Biochemist: This site features a tryptophan set among arginines on a helix. The target is pyridoxamine 5'-phosphate oxidase from Nocardioides, possibly just one domain.

Target: MTSFWLFATGDPADRVEPMGTPVRVIALPDGRLGFATRWSGELCRRIGDGTTVTLQPPTGPADLVTGTATVARSGRWYDEVRGRLRSTGGPLDRWRLRRTDAVVLVEPAQPSIDRT

Starting minibinder, 94 residues: MFEIDYELHDFEEVEEKIKEVLKEMNFKILKEEKEEDNAELTLYGKVKGKNLYILYGLDNEYGGVEVRKLSDVSDEDVEKFEKELEKRLKEKLQ

Predicted starting complex, target first:
Amino acid sequence: MTSFWLFATGDPADRVEPMGTPVRVIALPDGRLGFATRWSGELCRRIGDGTTVTLQPPTGPADLVTGTATVARSGRWYDEVRGRLRSTGGPLDRWRLRRTDAVVLVEPAQPSIDRT
Amino acid sequence: MFEIDYELHDFEEVEEKIKEVLKEMNFKILKEEKEEDNAELTLYGKVKGKNLYILYGLDNEYGGVEVRKLSDVSDEDVEKFEKELEKRLKEKLQ
């Protein structure tokens, strides 16, 4: 199945049944997670300097990733995430990707060095 | 995934029909995210205890709908739901 994660801002301990925004996530070689979005969108408006965020993988909340988000509008990692999203997506995914102009990069709060 | 003829239909028309069909299929919409340009919609909800996402996009270059799931729903169930949605939606758009 497609890598369809749920993104949310804020402390996961304050949420009873968090329903996040579905995003397609790319795992980067440096251990960060990335996804594409619209700079002008509500999602990016909630991301400030070092905002704490969560990413729930498709496997469920037990594997929830908590980390610190930053937004890239250009550069190597912006291009890397978008390139991998383009090459792995179907027609709807590619159409949605063309409508984006920002990449959210999530640095996990704990070292995930045993994950490649 | 199935396509919508973007030259024949507009976003709001198809959105209304999608919601009508989803109601007829007993899909309970729990969350809606619609982009400000009215070209992209994501619906999250439940049918028969299964959590599904409906992704819909329509602009002057593309029209498409896809049903997606997390790991708790089988691929077969998603395919059956999507096929029925496509059938009913295209009947309403004739």

Structural biologist: That tryptophan is the target's W95. Every structure and binding outcome here comes from prediction, not measurement. Changes are always in the binder, and each variant is compared with its parent, the best design so far.

Biochemist: Weaker or stronger with L to W at position 55 and E to H at 66?

Structural biologist: Much weaker, by prediction. On strand 4, the tryptophan keeps leucine's contacts with target L92 and R96 and adds W95, while the histidine leans on L92. But binder R68 loses its salt bridge to target D93. The added bulk may unsettle neighboring contacts.

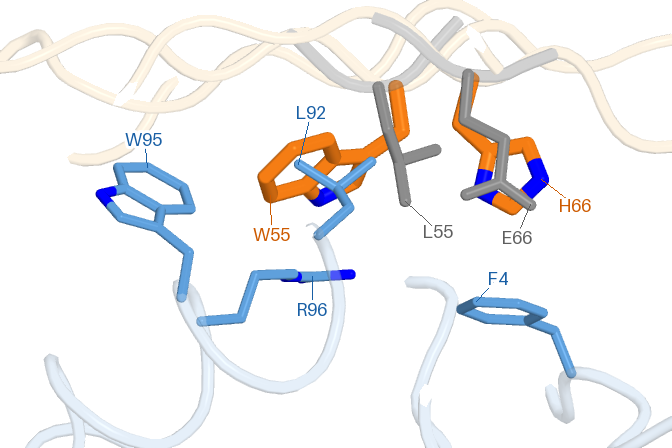
L to W at 55 and E to H at 66 near target L92, W95 and R96, with old side chains gray, new ones orange and target residues blue. Only one of the repeated predictions is pictured each time, with dashes for its possible hydrogen bonds; the text follows the consensus of the predictions, so the two can differ.

Biochemist: What do D to L at 59 and Y to E at 62 do?

Structural biologist: They severely impair predicted binding, leaving no reliable placement. In the parent, D59 hydrogen-bonds to target W95, and Y62 lies against target P91, L92 and W95. Leucine cannot supply that bond, and glutamate suits a greasy patch poorly, so either could be responsible.

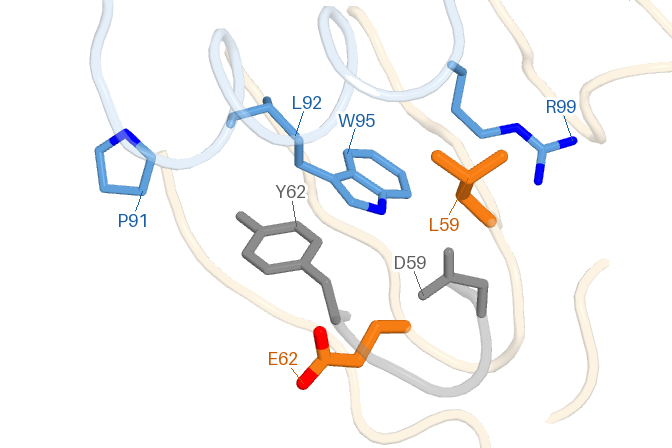
D to L at 59 and Y to E at 62 beside target P91, L92 and W95.

Biochemist: What is the impact of M to G at 1 and E to Y at 40?

Structural biologist: Predicted strength is essentially unaffected. Glycine gives up target P91. Tyrosine still rests on target W95 and R96 but lacks glutamate's salt bridges to R96 and R99. Binder E35 and D59 form new bridges there, perhaps compensating.

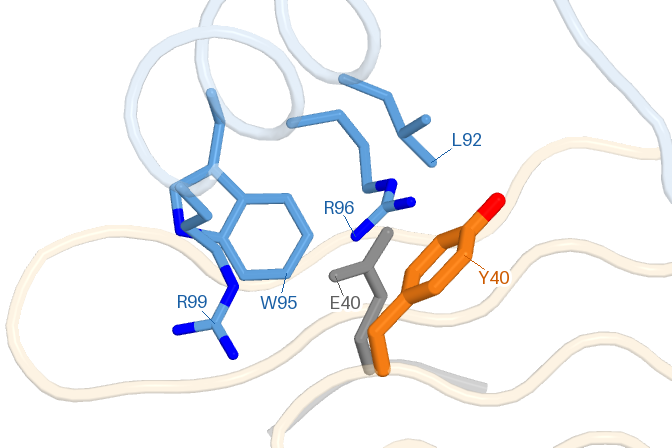
E to Y at 40 beside target W95, R96 and R99.

Biochemist: Is the variant with E to D at 33 and D to L at 37 worse than the parent?

Structural biologist: No, they're predicted to be comparable. The shorter acid loses the hydrogen bond to target T21, and leucine drops the salt bridges to target R38 and R99. Binder E35 picks up R99, suggesting the loop's acids can cover for each other.

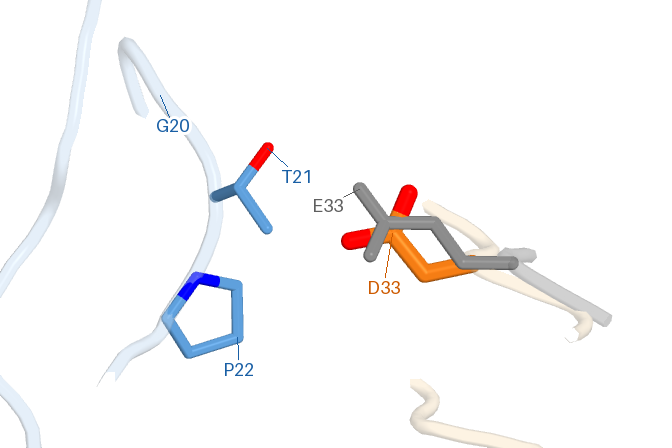
E to D at 33 near target T21 and P22.

Biochemist: With L to F at 58 and E to H at 66, would you expect a stronger or weaker binder?

Structural biologist: Much weaker, as modelled. Before and after, these positions only graze target W95 and L92, so local contacts explain little. Elsewhere, binder E36 loses its salt bridge to target R45. Histidine 66 recurs in a poor variant, though never alone.

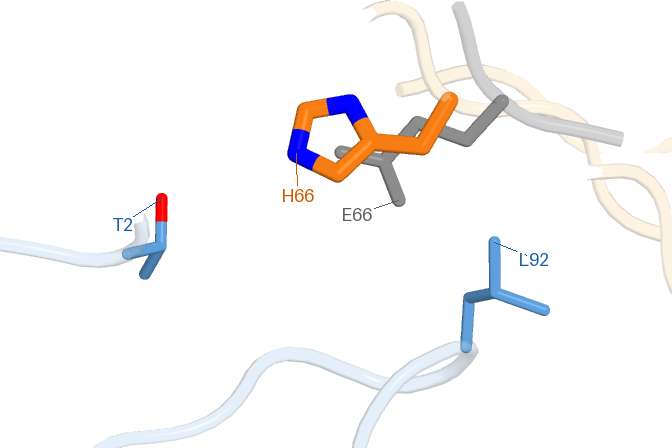
E to H at 66 near target T2 and L92.

Biochemist: Weaker or stronger with Y to Q at 53 and K to G at 69?

Structural biologist: Weaker, the prediction says. Y53 covers target F4, L6 and P22, and glutamine lets go of L6. Position 69 makes only glancing contact either way. This nonpolar patch probably prefers the ring, though the changes aren't separated.

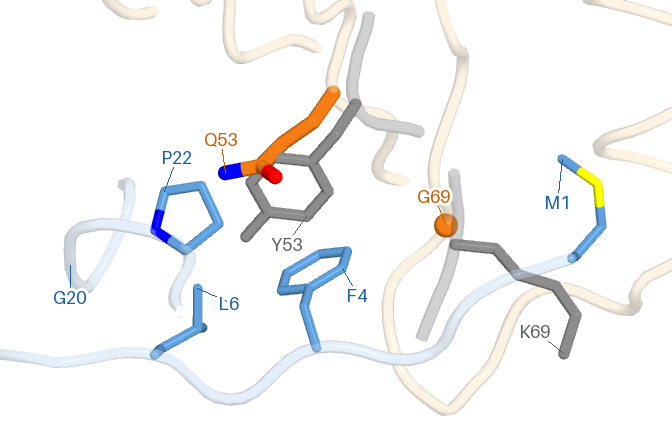
Y to Q at 53 and K to G at 69 near target F4, L6 and P22.

Biochemist: What happens with L to W at 55 and Y to T at 62?

Structural biologist: Predicted binding is badly impaired, with no dependable arrangement. Threonine is probably too short to replace tyrosine across target P91, L92 and W95, and tryptophan may crowd the same helix.

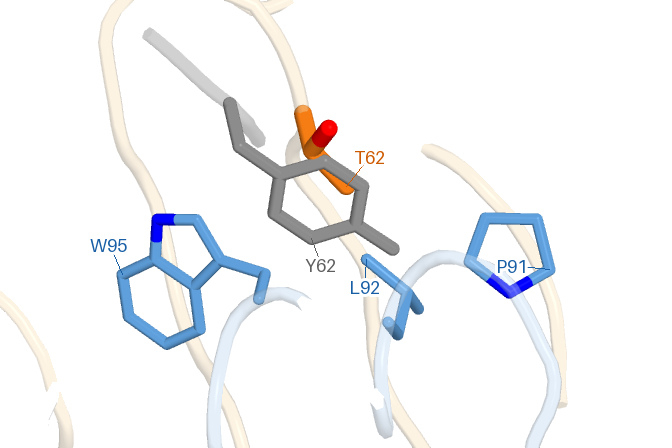
Y to T at 62 beside target P91, L92 and W95.

Biochemist: How do K to L at 31 and L to I at 70 affect strength?

Structural biologist: It is about unchanged in the model. Lysine touches target M19 and hydrogen-bonds to G20's backbone; leucine settles against P18 instead. Position 70 skims the target either way. This edge seems tolerant.

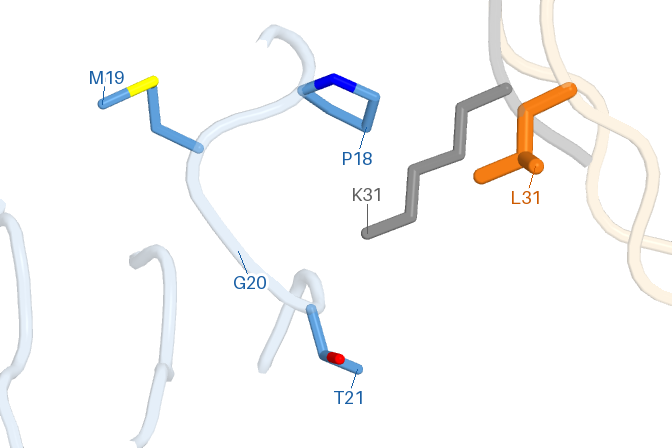
K to L at 31 near target P18, M19 and G20.

Biochemist: Is E to D at 36 with G to Q at 64 worse than the parent?

Structural biologist: Yes, predicted far worse, without a trustworthy binding position. Aspartate might fall short of target R45, which E36 pairs with. G64 sits close to target L92, where a glutamine may not fit.

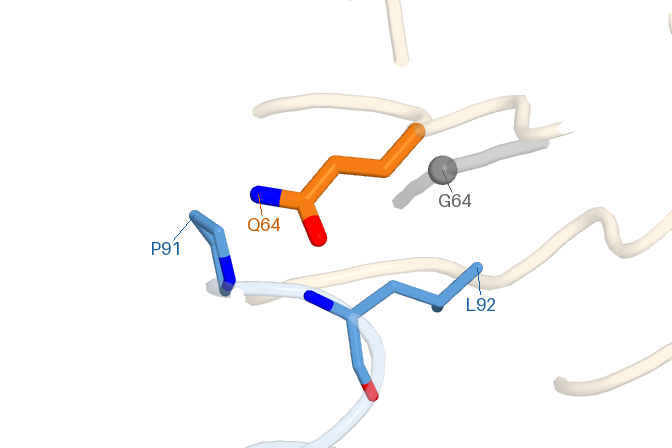
G to Q at 64 near target P91 and L92.

Biochemist: Would E to D at 3 and Y to H at 44 make a stronger or weaker binder?

Structural biologist: Stronger, by prediction, so this becomes the parent. Position 3 has no lasting target contact, and histidine touches target M19 as tyrosine does. Nearby, binder A39 now meets target W95, while binder T42 and the L41 backbone hydrogen-bond to target R96. Perhaps the smaller ring lets strand 3 sit closer.

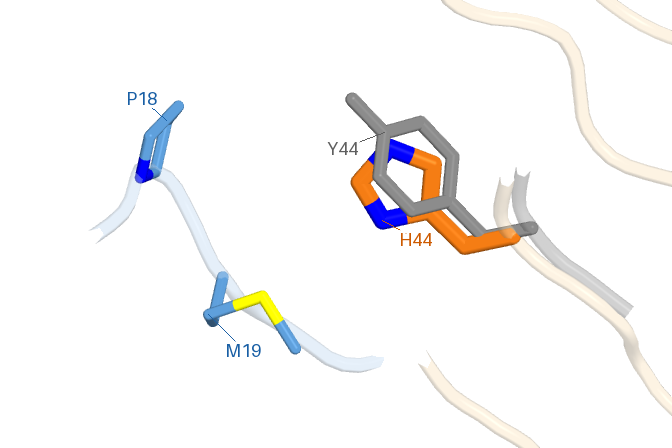
Y to H at 44 beside target P18 and M19.

Biochemist: Weaker or stronger with D to W at 37 and A to R at 39?

Structural biologist: Predicted much weaker, with no convincing complex. These loop changes remove an acid paired with target R38 and R99 and put a large positive residue where alanine meets W95. Since an earlier variant tolerates losing D37, bulk or repulsion seems likelier than the missing bridges.

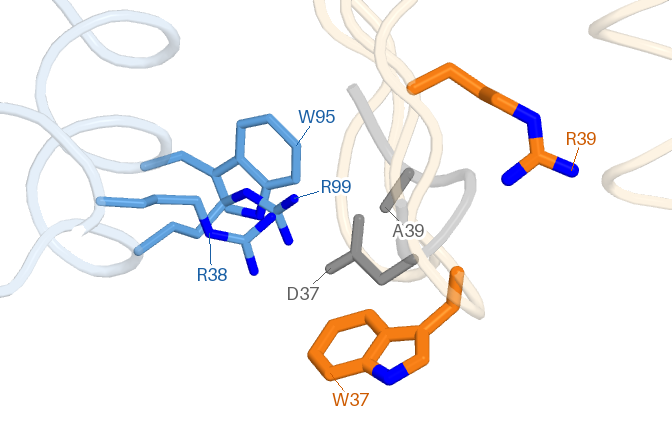
D to W at 37 and A to R at 39, overlaid on the parent's pose near target R38, W95 and R99.

Biochemist: What do H to Y at 44 and R to Y at 68 do?

Structural biologist: They sharply impair modelled binding. Tyrosine 68 keeps target F4 and hydrogen-bonds to target R24, but forfeits the salt bridge to D93. The restored tyrosine 44 loses target M19. Both changes may contribute.

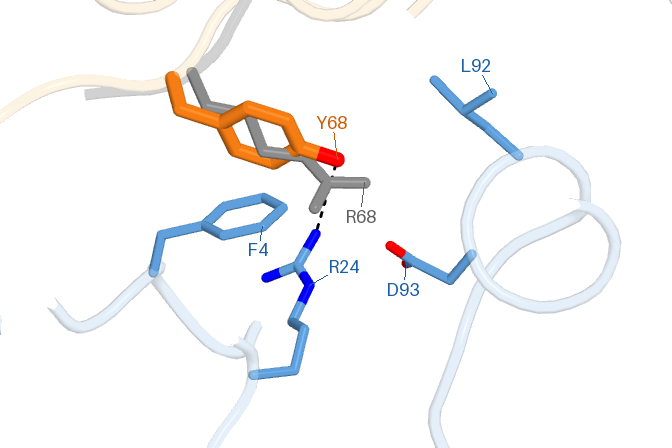
R to Y at 68 among target F4, R24 and D93.

Biochemist: What is the effect of E to I at 40 and L to K at 55?

Structural biologist: Predicted strength drops steeply, and the placement becomes uncertain. Isoleucine cannot bridge to target R96 and R99, and lysine brings positive charge where leucine meets L92 and R96. Repulsion is a plausible cause.

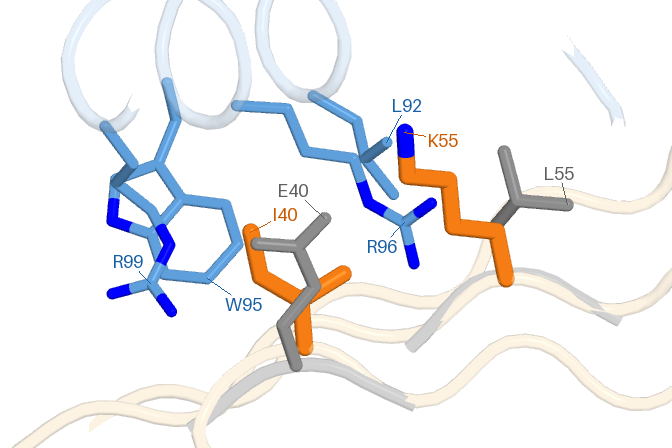
E to I at 40 and L to K at 55, overlaid on the parent's pose near target L92, R96 and R99.

Biochemist: Is E to L at 40 with Y to N at 56 worse than the parent?

Structural biologist: Yes, far worse in the prediction, with no credible docking. The glutamate's bridges go again, but the tyrosine 40 variant manages without them. Leucine may fit target W95 and R96 less well, or Y56, which only brushes R96, may support the binder's fold.

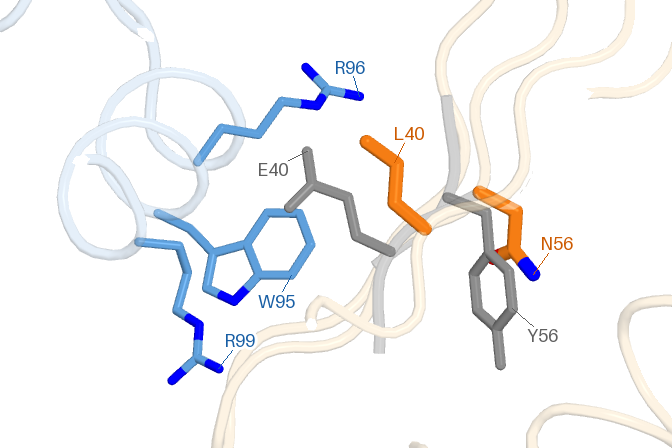
E to L at 40 and Y to N at 56 near target W95, R96 and R99.

Biochemist: Would you call the binder with E to N at 33 and S to W at 71 stronger or weaker?

Structural biologist: Neither; predicted binding is comparable. Asparagine loses target T21. Tryptophan trades serine's hydrogen bonds to the target P58 backbone for contact along P58 through P61. Gains and losses may cancel.

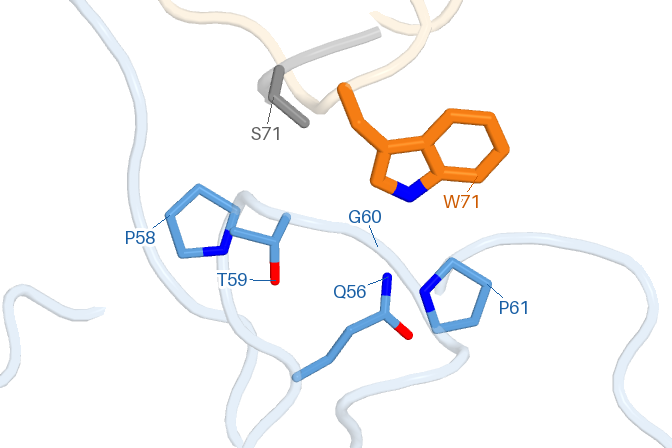
S to W at 71 along target P58, T59, G60 and P61.

Biochemist: Weaker or stronger with N to M at 51 and L to M at 55?

Structural biologist: Stronger, as computed, and both changes carry forward. Position 51 has no consistent target contact before or after. Methionine 55 keeps target L92 and R96 and also reaches P22. Its slim, flexible chain probably explains the gain, though it isn't tested alone.

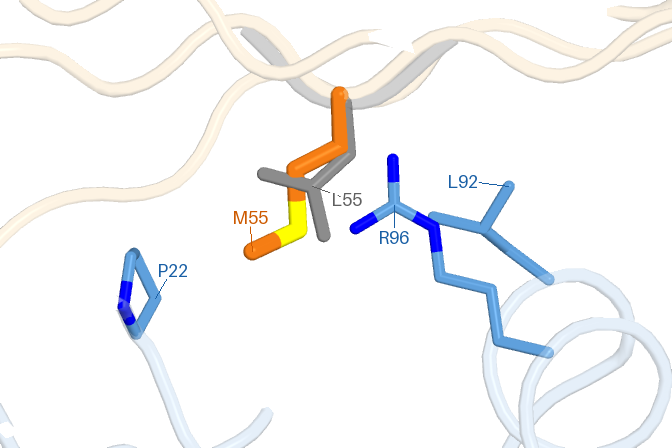
L to M at 55 among target P22, L92 and R96.

Biochemist: What do M to G at 1 and M to Y at 55 do?

Structural biologist: They greatly impair predicted binding, and the binder shifts. Glycine loses target P91, while tyrosine keeps R96 but exchanges P22 and L92 for W95. Glycine 1 is tolerated in an earlier variant, so suspicion falls on the bulky ring.

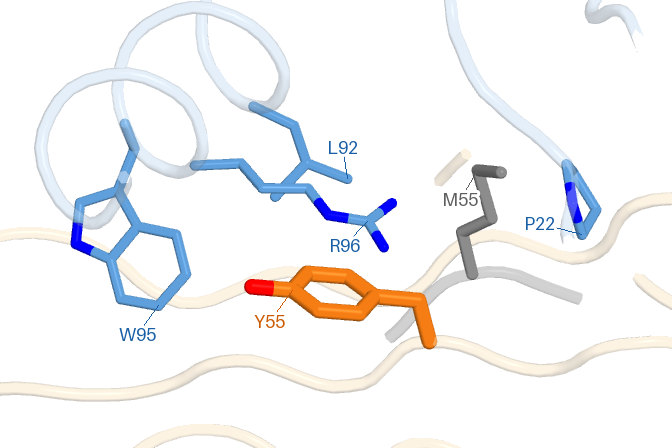
M to Y at 55 near target P22, L92, W95 and R96.

Biochemist: Which design is best overall?

Structural biologist: The one combining E to D at 3, Y to H at 44, N to M at 51 and L to M at 55. It is predicted to bind far better than the start, with a confidently modelled interface.

Final design: MFDIDYELHDFEEVEEKIKEVLKEMNFKILKEEKEEDNAELTLHGKVKGKMLYIMYGLDNEYGGVEVRKLSDVSDEDVEKFEKELEKRLKEKLQ

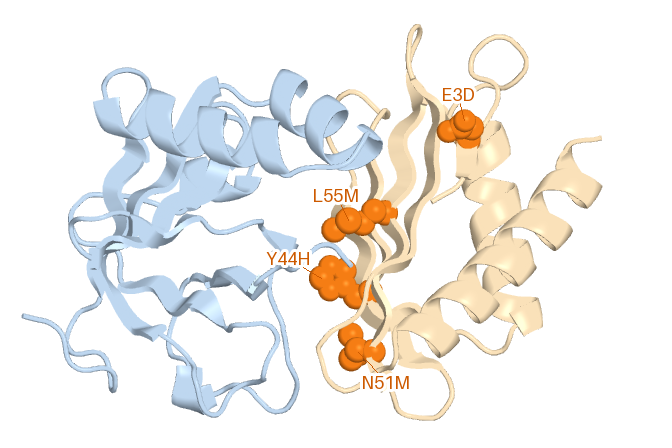
The final complex, with the target pale blue, the binder pale orange and side chains that differ from the start as orange spheres.

Biochemist: So what does this target want?

Structural biologist: The predictions favor close nonpolar contact bordered by acids. Binder Y62 covers target P91, L92 and W95, with D59 hydrogen-bonding to W95. A flexible methionine at binder 55 spans target P22, L92 and R96, and an aromatic at 53 covers F4, L6 and P22. Histidine is favored at binder 44, and R68 pairs with target D93. Binder acids at 35, 36, 37 and 40 face the target's arginines, though some appear replaceable.

With changes always paired, individual blame is tentative. Still, the predictions argue against large rings at 55, positive charge at 39 or 55, branched nonpolar residues at 40, histidine at 66, and replacing Y62 or G64.